The target is a PemK/MazF family toxin from a Bacillaceae type II toxin-antitoxin system: MKNKRGEIWYLEINGKRRPVVIISNDNMVVELDRLVATVTSQKARNEFDVVLEDWEKAGLTKPSVVRCSKINTVHYKELLYKIGKLQEQDLERVIKTIRSYF

The starting binder is a 117-residue nanobody: QLQLVESGGGLVQAGGSMRLSCAASGSISSAFTGWHRQAPGKQRELVAAIYGENIQYDDSVKGRFTISRDNTKNTVYLQMNSLKVEDTAVYYCARLDDYFDDPSFYWGQGTQVTVSS

Predicted complex (target, then binder):
């Protein structure tokens, strides 16, 4: 199944377009939806924003931040282009931060 | 002003091959460049895209179509093999720059591909 956890995709919904990282578990066989968190080139604003250490290796063009409080459910067809994939250390930090938000 | 010009479309028999070209007026090395298609009465759909070393294909064309680019000519190609009647559509070249902060999509005017049985 494509659109796996840690992958960074360009999302397109209702004219809104932005990069997101997939944070949902890969263990679903026929799941059509993905849980995603917003990726931005803007600075971190609070403790629930993760500054990516290896953004270049992840395929991003700028120093980037995952906003762990900006979580959405999206249909897999709304994920248009694959940008890349978070490195393991950054993904671990993102998931840990998401867990702490709740 | 970035411009995208598609060429290479036309009529081809099923099972045949065709190569589309998309010439850009500026550099394509740091942008998503790809091909979309729209059959009559259907929504435009992604066919293939290239960004950096990443290449992606729609499942319906995987193994039959190949996207490539020549950065020295600012040109992206779509090689289409084993064509089927259902590949009939207008094919559009697209480019996405700076996908952060209010990204801009650029579209070509489209080139018709017609696959006859």
């Amino acid at each position: 199944m494509k659109n796996k956890r840690g992958e960074i995709w360009y999302l397109e919904i209702n004219g809104k377009r932005r990069p997101v990282v997939i944070i949902s578990n890969d263990n679903m066989v026929v799941e059509l939806d993905r849980l995603v968190a917003t990726v931005t080139s803007q600075k971190a604003r609070n403790e629930f924003d993760v500054v990516l250490e290896d953004w270049e290796k992840a395929g991003l063009t700028k120093p980037s931040v995952v906003r762990c409080s900006k979580i959405n459910t999206v249909h897999y067809k709304e994920l248009l282009y694959k940008i890349g994939k978070l490195q393991e250390q950054d993904l671990e930090r993102v998931i840990k931060t998401i867990r702490s938000y709740f | 002003q970035l411009q995208l010009v598609e060429s290479g479309g036309g009529l081809v028999q099923a099972g045949g091959s065709m190569r589309l070209s998309c010439a850009a007026s500026g550099s394509i090395s740091s942008a998503f460049t790809g091909w979309h298609r729209q059959a009559p009465g259907k929504q435009r759909e992604l066919v293939a895209a290239i960004y950096g070393e990443n290449i992606q294909y729609d499942d319906s064309v995987k193994g039959r179509f190949t996207i490539s680019r020549d950065n020295t000519k600012n040109t992206v190609y779509l090689q289409m093999n084993s064509l089927k009647v259902e590949d009939t559509a207008v094919y559009y070249c697209a480019r996405l720059d700076d996908y952060f902060d209010d990204p801009s999509f650029y579209w070509g005017q489209g080139t018709q591909v017609t696959v006859s049985s």

The site spans target strands carrying W9, Y10, R17, P19, V39, T40 and L80 through G84, plus loops carrying S41, G59 through K62, and S64. Numbering is sequential along each chain, with no antibody scheme. All structures and binding effects here are computed predictions, so experiments might show something different. Each step mutates the incumbent, the best nanobody so far, and is compared with it.

If we swap in F100S, does the binder hold the target any differently? Yes, its predicted hold weakens. In CDR3, F100 nestles among the target's P19, V39, T40, S41, L60 and K62. The variant has no reliable modelled placement, but serine is probably too small and polar to fill that space.

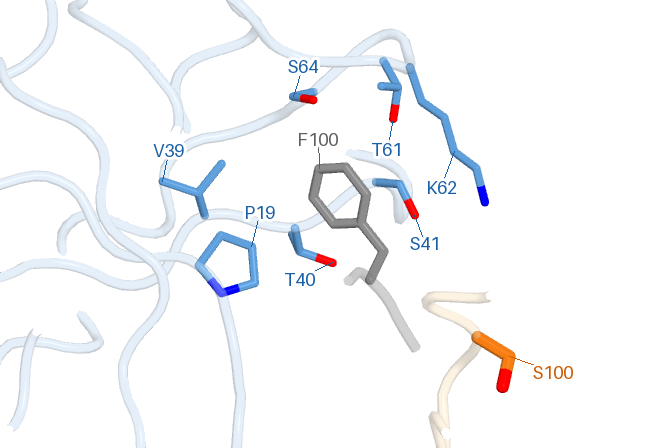
F100S is laid onto the earlier pose, with the old side chain gray, the new one orange, and target residues including P19, V39 and K62 blue. In every panel, a dashed line is a polar contact in that particular model; the description keeps to bonds found in a majority of the models.

Would L96R with Y99R help or hurt the interaction? Hurt, the prediction says. The binder's L96 rests on target Y10 and Y81, while its Y99 touches target Y10, P19, L60 and I83 and hydrogen-bonds to the T61 backbone. The new pose is uncertain. Charged arginines may suit this largely nonpolar surface poorly, though neither can be blamed alone.

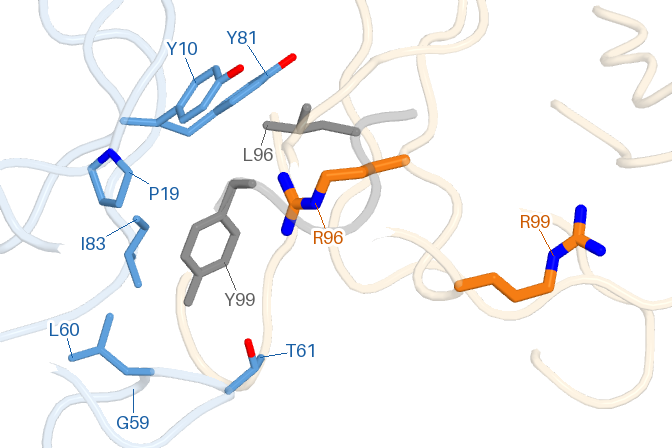
L96R and Y99R are overlaid on the earlier pose beside target Y10, P19, L60, Y81 and I83.

Does L96Q rate as positive, negative or null for predicted affinity? Negative, most likely. Glutamine is near leucine in size but would put a polar amide against the target's Y10 and Y81 rings. That mismatch is plausible, although there is no dependable structure to confirm it.

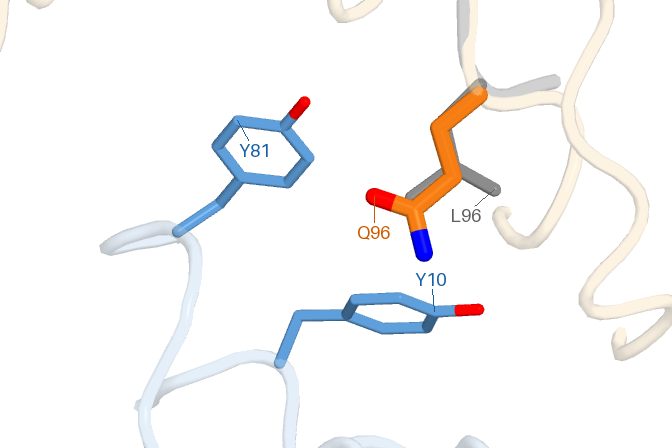
L96Q is overlaid on the earlier pose with target Y10 and Y81.

With A49W and L96F swapped in, does the binder's grip change? Yes, it is predicted to loosen. Both original residues, A49 in CDR2 and L96 in CDR3, touch target Y81. Larger rings could crowd that tyrosine, but their placement is unsure and their effects cannot be separated.

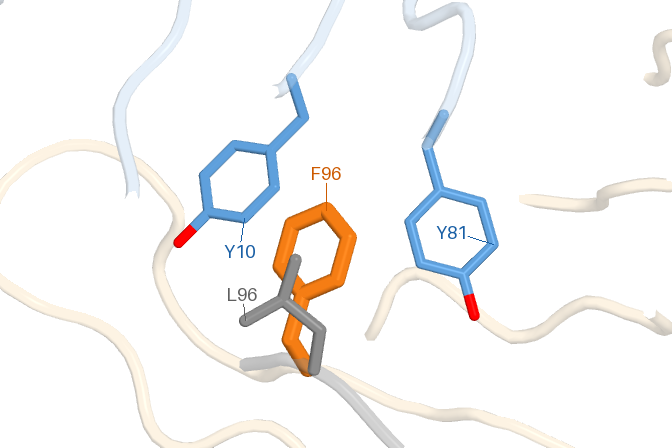
L96F is shown with target Y10 and Y81.

Would F32V help or hurt? It helps predicted binding, and this variant becomes the incumbent. In CDR1, F32 lies across target Y81, K82 and I83. Valine touches only Y81, while the binder's framework residue L46 gains contact with target L80. Perhaps the smaller side chain lets the surrounding surfaces settle together more comfortably.

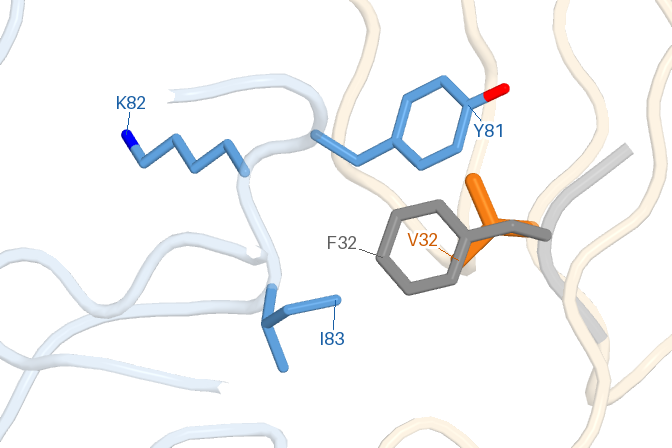
F32V is shown with target Y81, K82 and I83.

Is F100E positive, negative or null for expected affinity? Strongly negative, most likely. The variant cannot be placed with confidence. Glutamate removes the ring lying against target P19, V39 and L60, and burying its charge there would probably mean shedding water with little compensation.

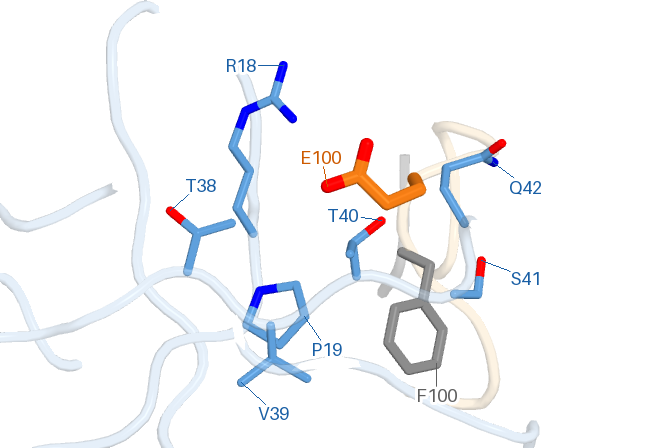
F100E appears near target R18, P19, V39, T40 and S41.

Does the binder hold on any differently with L96M? Yes, less well in the prediction. Methionine touches target Y10 and Y81 just as leucine does, so the contacts alone don't explain the loss. Leucine's branched, less flexible shape may simply fit better.

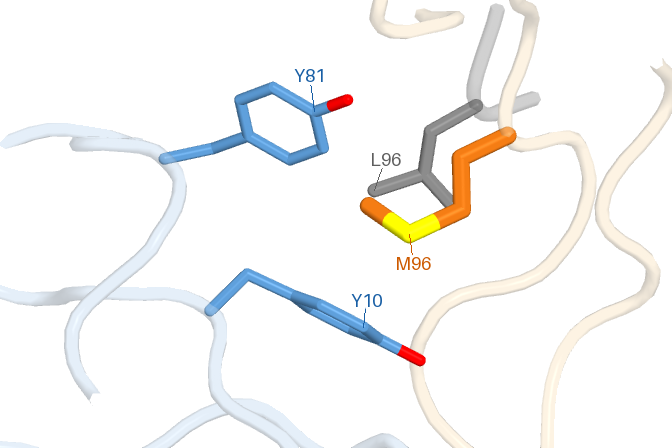
L96M is shown beside target Y10 and Y81.

Would L96P help or hurt the modelled interaction? Hurt, and badly. No trustworthy pose emerges. Proline lacks leucine's reach toward target Y10 and Y81, and it also constrains the backbone and removes an amide hydrogen, which could distort the base of CDR3.

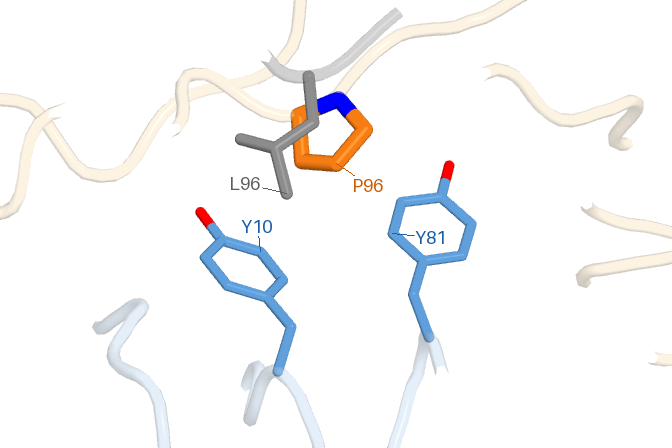
L96P is laid onto the earlier pose near target Y10 and Y81.

How do N54Q and Q56Y together rate for predicted affinity? Very negative, most likely. In the incumbent's CDR2, N54 hydrogen-bonds to the target backbone at I83, and Q56 does so at L80 and K82. Such bonds need precise geometry, which a longer amide or a bulky ring could upset. The variant's arrangement is unresolved, and either mutation or both could be responsible.

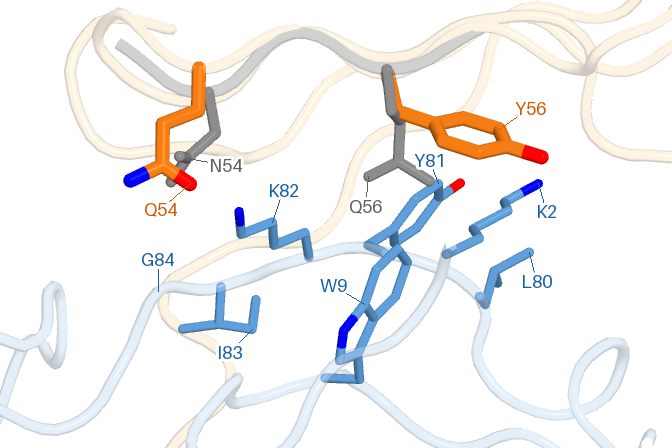
N54Q and Q56Y are overlaid on the earlier pose with target W9 and L80 through G84.

If we swap in Y99V, does the hold change? Yes, the binder is predicted to hold on better, so Y99V joins F32V in the incumbent. Valine keeps the packing against target Y10, P19 and I83, while giving up L60 and the hydrogen bond to the T61 backbone. A compact hydrophobic fit seems to be worth more here than tyrosine's extra reach.

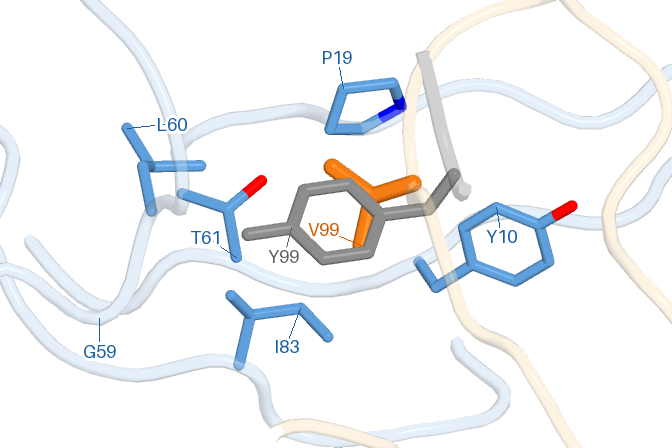
Y99V is shown among target Y10, P19, L60, T61 and I83.

Would V99W help or hurt? Hurt, by the computed result, so valine stays. Tryptophan retains target Y10 and I83 but trades P19 for Y81. Nearby, the binder's Y51 moves its hydrogen bond from the backbone of target G59 to that of K82, and its D98 gains one to target T61. The large ring may force its neighbours into a less favorable arrangement.

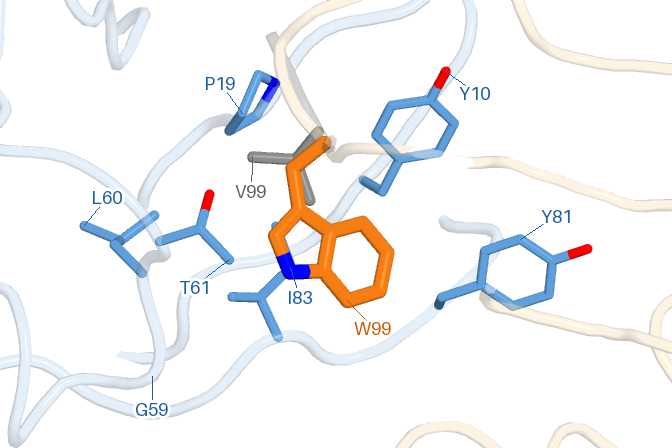
V99W appears with target Y10, P19, Y81 and I83.

Is F105D positive, negative or null for predicted affinity? Most likely negative, by a wide margin. In CDR3, F105 leans against target Y81. Aspartate's position is uncertain, but a short, charged side chain seems a poor substitute for that aromatic contact.

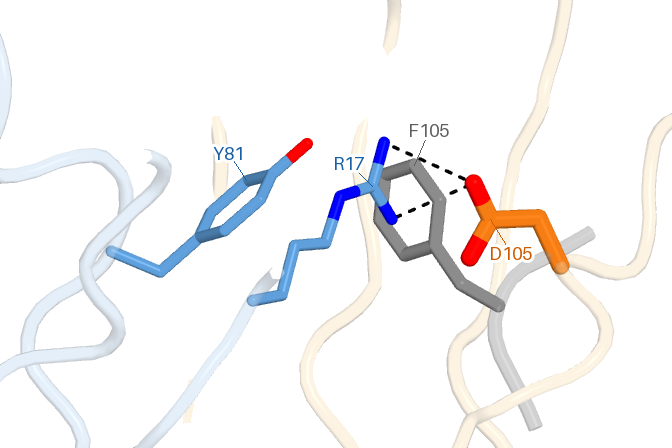
F105D is shown with target R17 and Y81.

Does swapping in F105E alter the binder's hold? Yes, the predicted hold is far weaker. Glutamate forms a salt bridge with target R17, and the binder's P103 gains contact with target Y10. However, binder positions 105 and 36 stop packing against target Y81, and L46 leaves target L80. The new charge pair apparently cannot repay the lost packing.

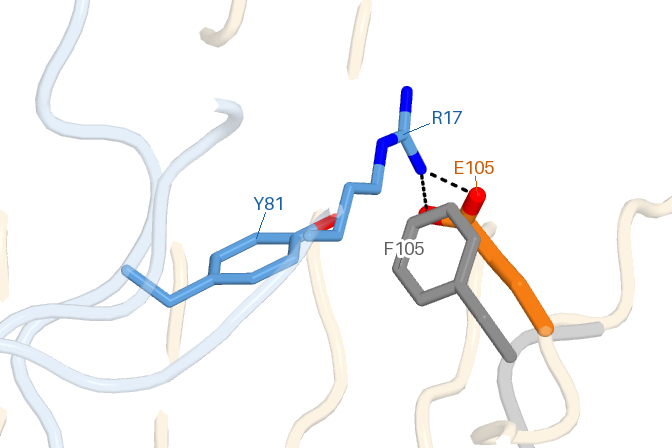
F105E is shown with target R17 and Y81.

Would Y57W help or hurt the interaction? It is predicted to hurt a great deal. Both rings at this CDR2 position only graze target K2, while the binder's F105 replaces its L46 against target L80. These small shifts don't account for so large a drop.

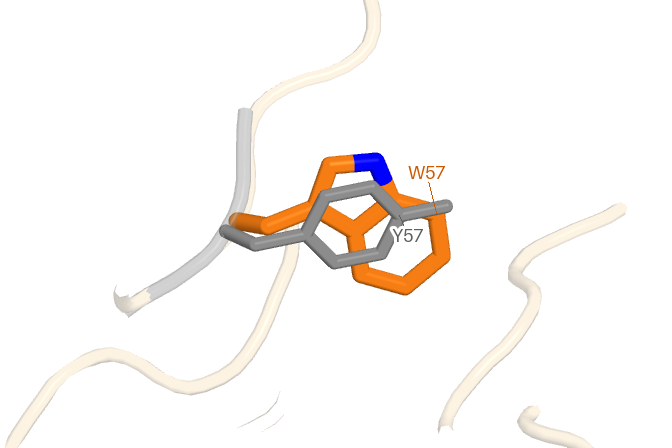
Y57W is shown with no target residue near enough to draw.

Where does Y57Q fall for computed affinity: positive, negative or null? Strongly negative, most likely. Glutamine has no lasting contact with the target, and target L80 again passes from binder L46 to F105. Tyrosine might support the nanobody's own local shape, but the contacts leave the cause open.

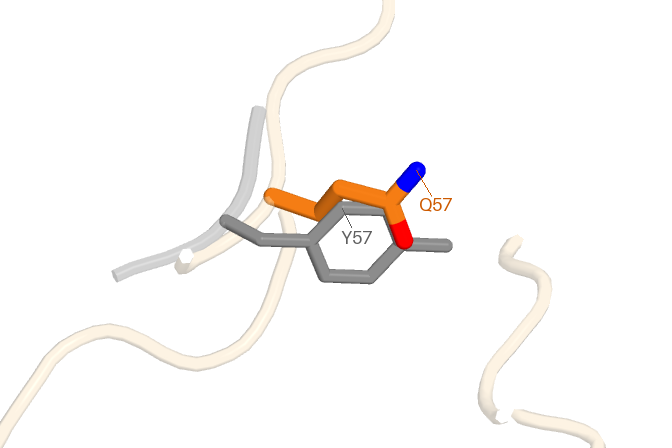
Y57Q is shown without any target residue in drawing range.

If we swap in Y51H and N54I, does the binder hold on differently? Yes, its predicted hold improves, and both mutations enter the incumbent. At binder position 51, histidine still rests on target I83 and hydrogen-bonds to its backbone, where tyrosine bonded to the backbone of G59. Binder position 54, already lying against target K82, keeps that contact as isoleucine, which may suit lysine's hydrocarbon stem. The binder's D102 also gains a salt bridge with target R17. Neither mutation can take the credit alone.

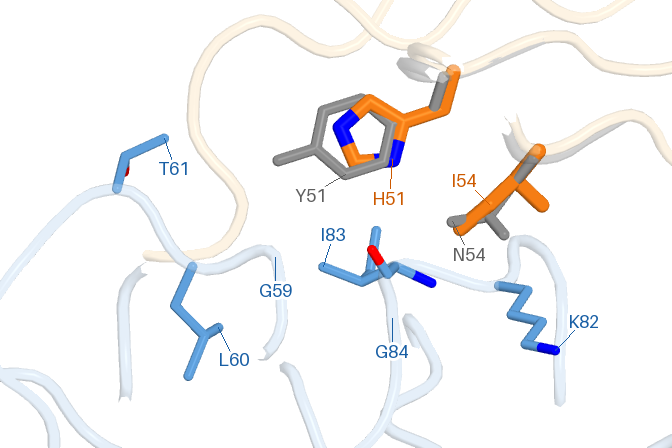
Y51H and N54I appear with target G59, K82, I83 and G84.

Would F100M help or hurt? Hurt, according to the prediction, so phenylalanine remains. Methionine keeps most of the ring's partners but misses target V39. The binder gains a D101 hydrogen bond to target S41 and P103 packing against target R17, while losing the V99 contact with target P19 and the D102 salt bridge. Being hydrophobic seems insufficient here without the ring's breadth and rigidity.

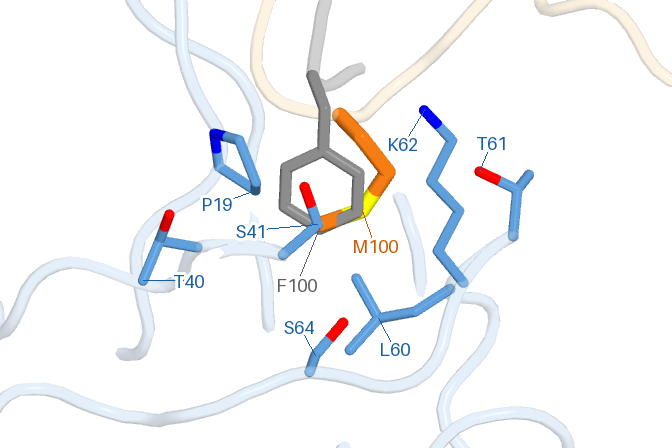
F100M is shown among target P19, T40, S41, L60 and K62.

The best design in the series carries F32V, Y51H, N54I and Y99V, and its predicted binding is far better than the start's, with moderate confidence in the modelled interface: QLQLVESGGGLVQAGGSMRLSCAASGSISSAVTGWHRQAPGKQRELVAAIHGEIIQYDDSVKGRFTISRDNTKNTVYLQMNSLKVEDTAVYYCARLDDVFDDPSFYWGQGTQVTVSS

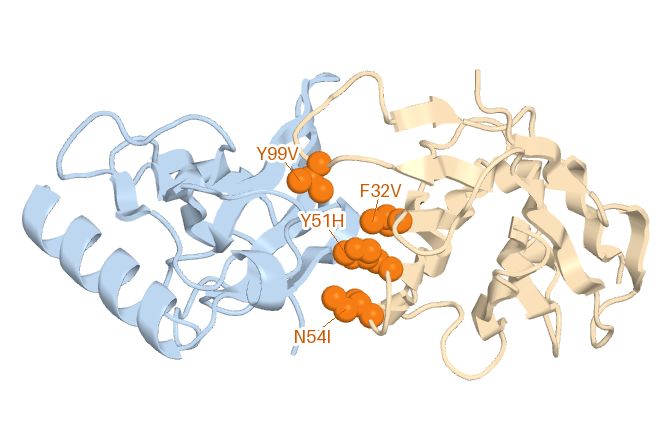
The whole final complex shows the target in pale blue, the binder in pale orange, and the side chains changed by F32V, Y51H, N54I and Y99V as orange spheres.

The predictions favor a binder that surrounds target Y81 with closely fitting, mostly nonpolar side chains, here V32, H36, L46, A49 and F105, with H36 adding a hydrogen bond. In CDR3, they favor leucine at 96 against target Y10, phenylalanine at 100 among target P19, V39 and L60, and phenylalanine over an acid at 105. At binder positions 32 and 99, compact valine does better than the aromatic residues tried.

Along the target strand from L80 to I83, the favored design makes backbone hydrogen bonds through its H51 and Q56, with I54 packed alongside. Its D98 and D102 pair with target K62 and R17, though neither is tested alone, and its Y57 is best kept despite scant contact. The predictions argue against putting charged or polar groups in the hydrophobic CDR3 positions, placing proline at 96, or adding bulk where a smaller side chain already fits.